A phenylalanine on a loop of the target, the phage XkdN-like protein from Eubacteriales, offers its ring to the starting nanobody, which meets it with aliphatic side chains. The rest of the site mixes polar and nonpolar groups on helices and loops. All structures and outcomes here come from computation, not measurement.

Target sequence: MNLAEKLIRIDKEKVKEKETKKIHSKKLSKLLGEPTEITIQELSGKTVNDITQMIFDKKGNRDMSRLYEQNLMCCVEGVVEPNLKDSQLMEHFGAATPKDLAAILFGVESGAIASEISALSGFSGSEEDEIKN

Starting nanobody: QVQLVESGGGLVQAGGSLRLSCVVSGSISRLYIVGWYRQAPGKQRELVAAINIFGTTNYVDSVKGRFTISKDNAKKTVYLQMNSLKPEDTADYFCNLLRGLFGEKEVWGQGTQVTVSS

A model of the two together, with the target as the first chain:
């Protein structure tokens, strides 16, 4: 049976399932006073591309000061639990947007979380170098 | 250990064309942006065009419609096709590789000179 024949046999809804992973959050663990995990999910290529393009300003120039904002948006799209789009959670913390809430909850840890989301999505850096070692 | 090797620069008359090549040697990142930058004497280095792993391109306004960035993944090469060249395009052209979602690793090539005579 060839690959196309195998693919036709799967439930078409299965292709929409996103891989998820639980990771430790150092900041949330300190805030809650107990070991705390968050749940992250893989992102589509389109979502990763959109986030990657945030580094360019309106005139097309590269602006490296936007790296923190990229990390926050990666968390907005890639963190499933806690739900950063939950209106009650945003209201409690005084966040105007999901990105604001990500900044409040994760701060600079957003970089490590974004790295985990990127890896889960198949977009880790220098994978070839890491594999060789 | 990633290296960038540019080629294709030279002297050309206004209205002419050149194609720059940037060959990426060494380990390839799964997520990258390759850009062409230029620096004219006495000016700051500026982005000209960029292309990412998905094929999404970015151009500065001054080159839109005249320059085209493209890539050949099999050859690990990024091209800048420069048409309708103007004396204002005279500069050193540099290839740049930005790796990772966060741009944490950056590599520059040595540059190639483009001179457009009137």
């Amino acid at each position: 049976m060839n690959l196309a024949e195998k693919l036709i046999r799967i439930d078409k809804e299965k292709v929409k399932e996103k891989e998820t992973k639980k990771i430790h959050s150092k900041k949330l663990s300190k805030l809650l006073g107990e070991p705390t995990e968050i749940t992250i999910q893989e992102l589509s290529g389109k979502t990763v591309n959109d986030i990657t393009q945030m580094i360019f300003d309106k005139k097309g120039n590269r602006d490296m000061s936007r790296l923190y904002e990229q990390n926050l948006m990666c968390c907005v799209e890639g963190v499933v639990e806690p739900n950063l789009k939950d209106s009650q959670l945003m209201e409690h913390f005084g966040a105007a947007t999901p990105k604001d809430l990500a900044a409040i909850l994760f701060g600079v840890e957003s970089g490590a979380i974004a790295s985990e989301i990127s890896a889960l999505s198949g977009f880790s850096g220098s994978e070839e170098d890491e594999i060789k070692n | 250990q990633v290296q960038l090797v540019e080629s294709g620069g030279g002297l050309v008359q206004a209205g002419g064309s050149l194609r720059l090549s940037c060959v990426v040697s060494g380990s390839i990142s799964r997520l990258y942006i390759v850009g062409w930058y230029r620096q004219a004497p006495g000016k700051q280095r500026e982005l000209v065009a960029a292309i990412n792993i998905f094929g999404t391109t970015n151009y500065v306004d001054s080159v839109k419609g005249r320059f085209t960035i493209s890539k050949d993944n099999a050859k690990k090469t990024v091209y800048l096709q420069m048409n309708s060249l103007k004396p204002e395009d005279t500069a050193d052209y540099f290839c740049n590789l930005l790796r990772g979602l966060f741009g944490e690793k950056e590599v520059w090539g040595q540059g190639t000179q483009v001179t457009v005579s009137s």

Numbering is sequential along each chain, not by an antibody scheme, making that phenylalanine Phe56. Each variant is built on and compared with the parent sequence, the best design so far.

## Variant 1

What happens with N52R in CDR2 and G103Y in CDR3?

Result: Computed binding goes down, and neither edit is kept. The binder's Asn52 hydrogen-bonds to target Asn49 and Gln53, while its Gly103 only grazes target Met64. Arginine may be too long for those bonds, but the variant has no reliable pose and the edits cannot be judged separately.

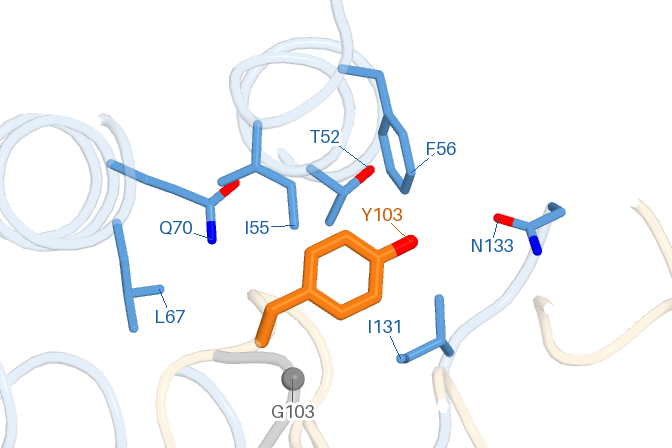
G103Y near target Thr52, Ile55, Leu67 and Gln70, with the old residue gray, the new one orange and the target's residues blue. These views use one predicted model apiece and draw its polar contacts as dashes; some don't hold up in repeat predictions, and the text doesn't count them.

## Variant 2

How does N52V fare on its own?

Result: It comes out behind in the prediction and is dropped. Valine is close to asparagine in size, but its side chain cannot hydrogen-bond to target Asn49 or Gln53. That loss is a likely cause, though the new contacts are uncertain.

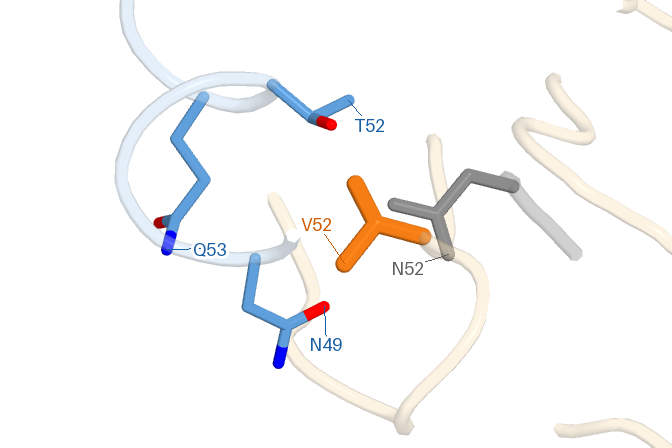
N52V beside target Asn49, Thr52 and Gln53.

## Variant 3

What does L101T do in CDR3?

Result: The modelled interaction gets weaker, so leucine stays. The binder's Leu101 rests against target Cys74 and Ser118, both in helices. No dependable pose emerges with threonine, which is shorter and more polar and may leave that space underfilled.

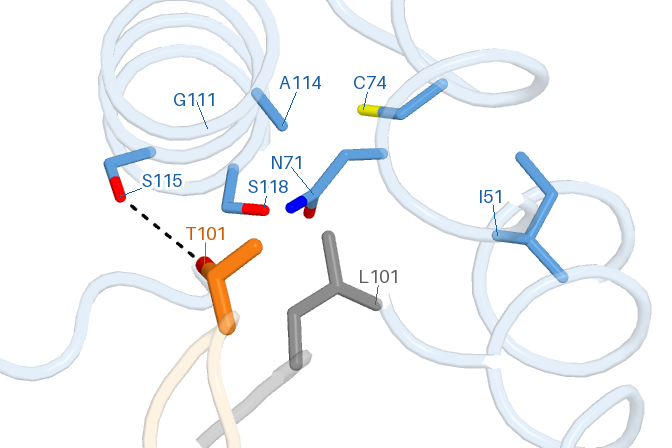
L101T among target Cys74, Ala114 and Ser118.

## Variant 4

What if CDR3 takes F102W and K105D together?

Result: The modelled interface improves, and both edits enter the parent sequence. The binder's Phe102 lies against target Asn71 and Ala114, whereas Trp102 reaches a more hydrophobic patch of Val48, Ile51, Leu67 and Cys74. Binder Leu101 takes over from Leu31 against target Val48 and Phe123, and binder Ile33 leaves target Phe56.

Burying the larger ring is a plausible explanation. Position 105 makes no lasting contact before or after, but its charge reversal could still contribute.

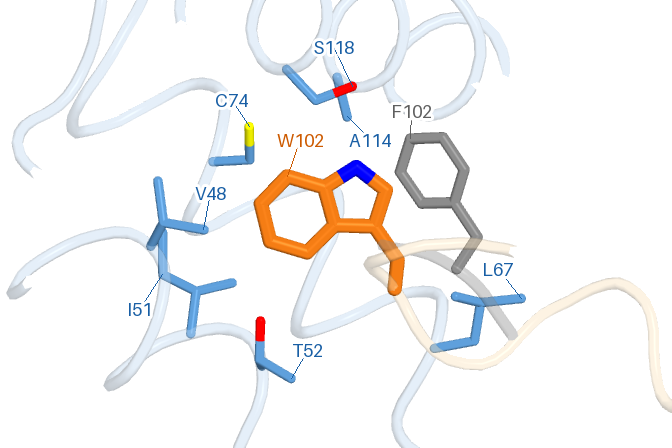
F102W with target Val48, Ile51, Leu67 and Cys74.

## Variant 5

How does W102N, exchanging that ring for a small amide, compare?

Result: Computed binding goes up, and the edit is carried forward. The pose shifts, and binder Asn102 trades the tryptophan's packing for hydrogen bonds to target Asn71, Ser115 and the backbone of Gly111, against which it also nestles. These polar partners seem to suit position 102 better than the hydrophobic patch does.

Elsewhere, binder Leu31 reclaims target Val48 and Phe123 from Leu101, binder Ile33 returns to target Phe56, and binder Asn52 loses its bond to target Gln53.

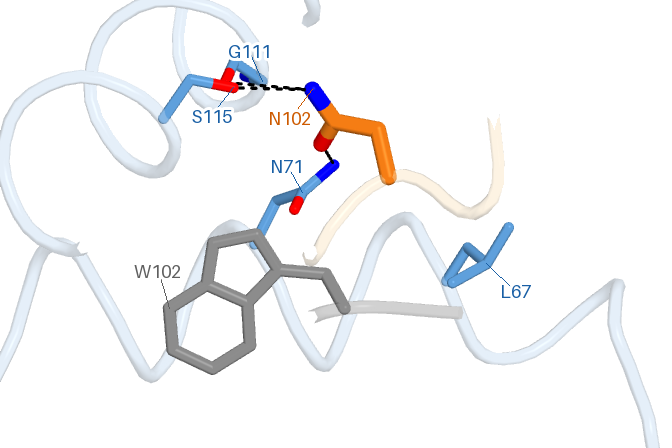
W102N near target Asn71, Gly111 and Ser115, with the old binder laid onto the new pose.

## Variant 6

What follows from T56A in CDR2?

Result: The modelled interface deteriorates sharply, and threonine is retained. Binder Thr56 hydrogen-bonds to target Asn49 and leans on Gln53. Alanine has no hydroxyl and less bulk, so it probably gives up the bond and some packing, although the variant cannot be placed with confidence.

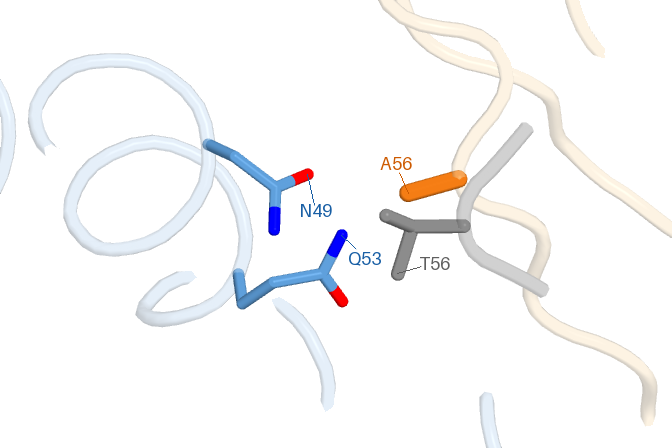
T56A beside target Asn49 and Gln53.

## Variant 7

Further along CDR2, what is the effect of N58R?

Result: This variant comes out behind in the prediction and is set aside. Binder Arg58 still touches target Phe56, as Asn58 does, but the hydrogen bond to target Gln53 is gone. The short amide apparently offers a geometry that the long, charged side chain does not.

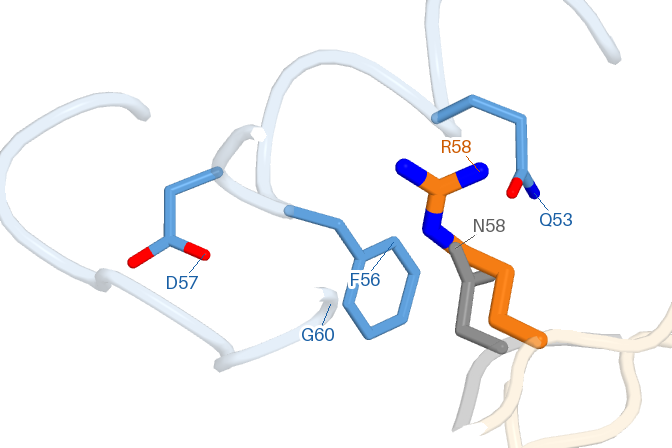
N58R with target Gln53, Phe56, Asp57 and Gly60.

## Variant 8

Does an aromatic ring suit CDR2, as in N52Y?

Result: Computed binding goes down steeply, so binder Asn52 remains, bonded to target Asn49. Tyrosine can also form hydrogen bonds, but its hydroxyl sits much farther from the backbone. With no trustworthy pose to inspect, the inference from this variant and N52V is that the position needs both compactness and polarity.

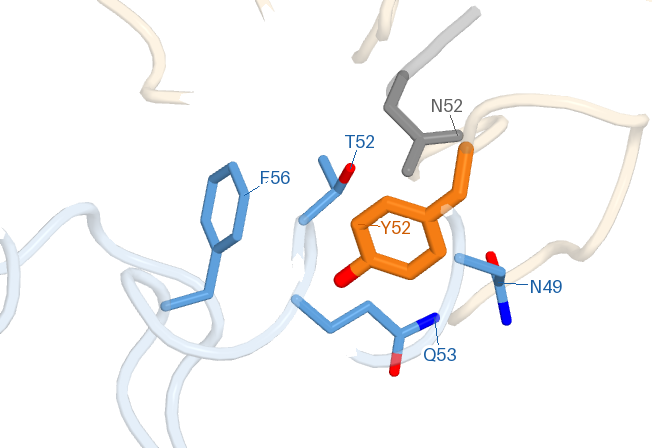
N52Y near target Asn49, Thr52, Gln53 and Phe56.

## Variant 9

What does L101M change in CDR3?

Result: The modelled interaction gets stronger, and Met101 joins the parent sequence. It keeps the leucine's backbone hydrogen bond to target Gln70 and its packing against Cys74 and Ala114, and adds Ser118, which leucine no longer reaches. Binder Arg30 also gains a hydrogen bond to the backbone of target Gly125. A longer, flexible nonpolar chain seems to fill this space better, consistent with the outcome for threonine.

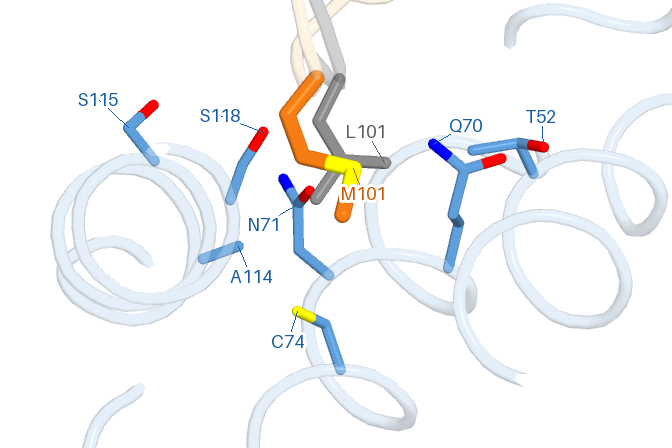
L101M among target Gln70, Cys74, Ala114 and Ser118.

## Variant 10

How do I33V in CDR1 and T56G in CDR2 fare together?

Result: They come out far behind in the prediction and are discarded. Valine shortens the binder side chain that meets target Phe56, and glycine removes the one that engages target Asn49 and Gln53. The new pose is unresolved. Given T56A, losing threonine could be explanation enough, leaving the effect of I33V unknown.

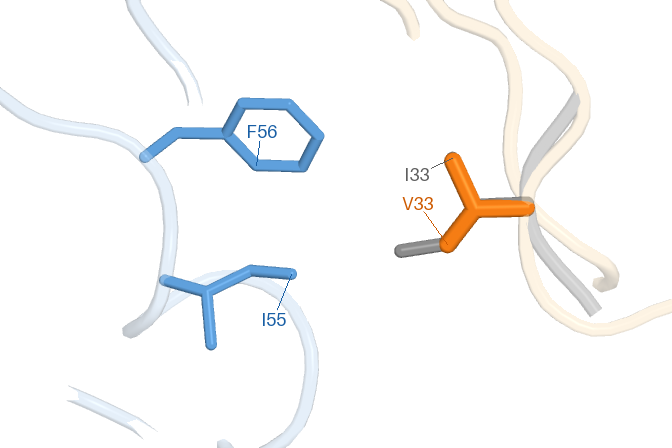
I33V beside target Ile55 and Phe56, with the variant laid onto the earlier design's pose.

## Variant 11

What about L31M in CDR1 with F54Q in CDR2?

Result: The modelled interaction gets much weaker, and the parent sequence stands. Binder Leu31 and Phe54 share target Val48 and Phe123, and the Phe54 ring also covers Gly45 and Asn49. A helical glycine leaves a flat surface suited to a ring, which polar glutamine may cover poorly. No settled pose confirms this, and L31M may share the blame.

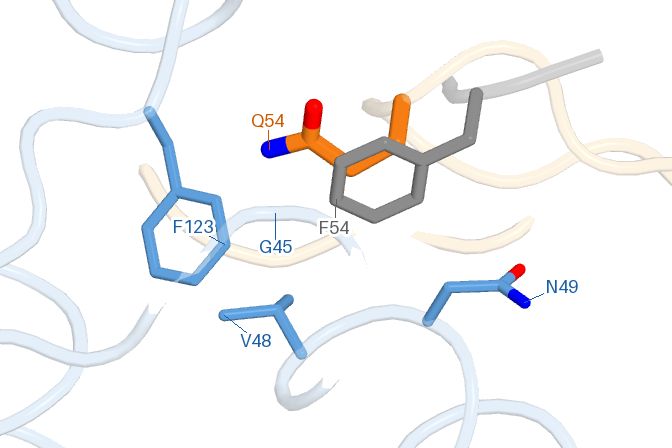
F54Q with target Gly45, Val48, Asn49 and Phe123.

## Variant 12

What happens when L31F and N58Y add rings to CDR1 and CDR2?

Result: Computed binding goes down a long way, and both edits are dropped. Binder Phe31 may crowd target Val48 and Phe123, where leucine fits, while Tyr58 removes the amide bonded to target Gln53. Either could matter, and the prediction yields no clear arrangement.

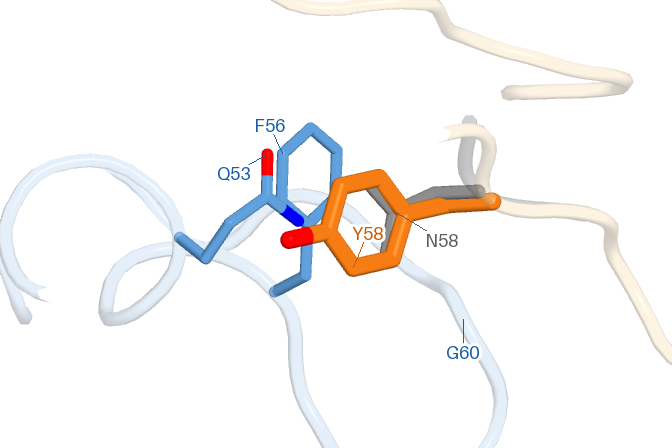
N58Y near target Gln53, Phe56 and Gly60, with the variant laid onto the earlier design's pose.

## Variant 13

Where do S27G in CDR1 and L98A in CDR3 lead?

Result: The modelled interface deteriorates greatly, so neither is kept. Binder Ser27 touches target Glu127, and binder Leu98 lies against target Arg62 and Met64. Trimming them probably sacrifices packing, and glycine may loosen CDR1, but the variant's placement is too uncertain to tell.

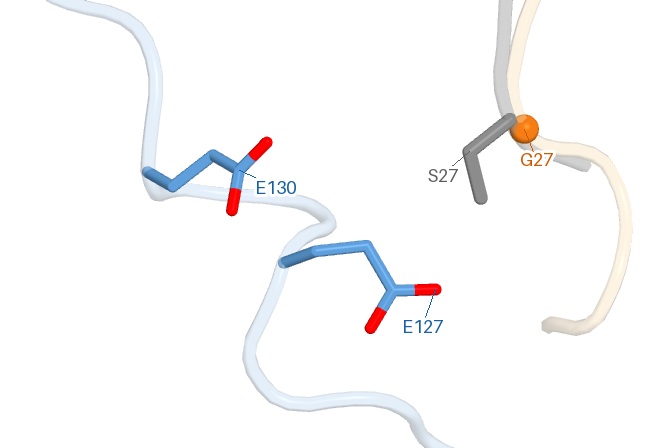
S27G beside target Glu127 and Glu130.

## Variant 14

What comes of I53N in CDR2 with G103W in CDR3?

Result: Computed binding goes up substantially, and both edits are carried forward. Binder Gly103 only brushes target Met64 and Leu67, whereas Trp103 presses against Thr52, Ile55 and Met64 and hydrogen-bonds to Gln70. Binder Asn53 retains little of the isoleucine's contact with target Phe123.

Binder Arg30 now packs against target Phe123 and Glu130 and bonds to Gly125 backbone to backbone. Binder Leu31 loses target Val48, and binder Leu98 loses target Met64. Tryptophan filling unused space is the likeliest explanation, but neither edit is tested alone. The earlier tyrosine at 103 came with N52R, so it does not show that rings are unwelcome here.

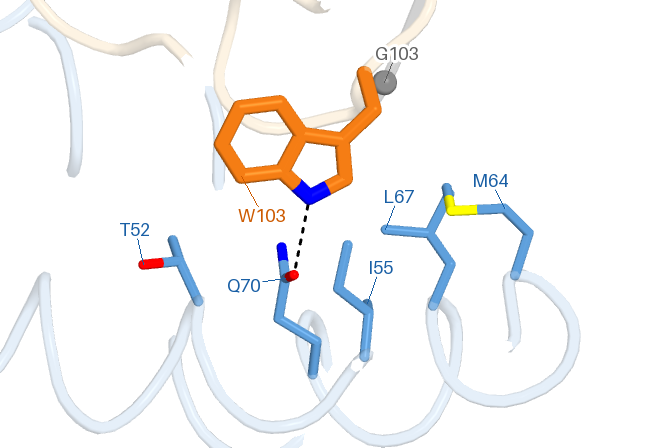
G103W among target Thr52, Ile55, Met64, Leu67 and Gln70.

## Variant 15

How does CDR2 respond to A50Y and F54Y?

Result: The pair comes out far behind in the prediction and is not adopted. Binder Ala50 sits against target Phe56, where tyrosine may not fit. F54Y adds a hydroxyl that could be awkward to bury near target Val48 and Phe123. Without a credible pose, both remain conjectures.

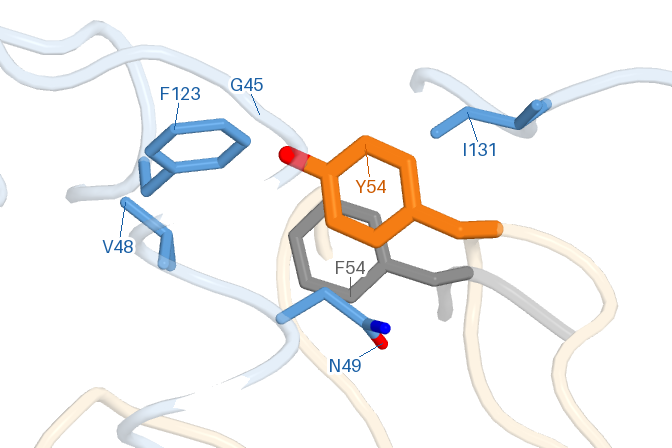
F54Y with target Gly45, Val48, Asn49 and Phe123.

## What the predictions favor

The best design is variant 14, far ahead of the start in the prediction and with a confidently modelled interface. It carries I53N, L101M, F102N, G103W and K105D.

Final sequence: QVQLVESGGGLVQAGGSLRLSCVVSGSISRLYIVGWYRQAPGKQRELVAAINNFGTTNYVDSVKGRFTISKDNAKKTVYLQMNSLKPEDTADYFCNLLRGMNWEDEVWGQGTQVTVSS

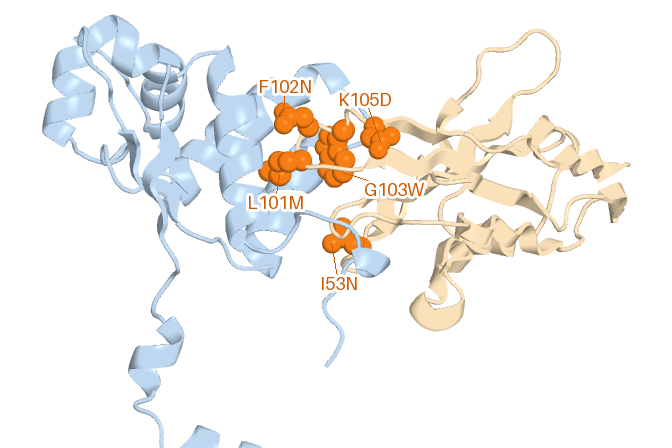
The final complex, with the target pale blue, the binder pale orange and side chains that differ from the start as orange spheres.

In the binder's CDR3, the predictions favor a long nonpolar chain at 101 against target Cys74 and Ser118, a small amide at 102 for target Asn71 and Ser115, and probably tryptophan at 103 against target Ile55 and Met64. In CDR2, they favor compact hydrogen-bonding residues, Asn52, Thr56 and Asn58, facing target Asn49 and Gln53.

Other binder contacts are less directly tested. Phe54 and Leu31 cover target Phe123, while Ile33, Leu47 and Ala50 surround target Phe56. Binder Tyr37, Asn96, Leu98 and Glu106 hold target Arg62 through hydrogen bonds, packing and a salt bridge.

The predictions argue against removing or displacing the polar groups at binder positions 52, 56 and 58, and against a short polar residue at 101. On the weaker evidence of paired edits, they also discourage replacing Phe54, enlarging Leu31 or Ala50, and trimming Ser27 or Leu98.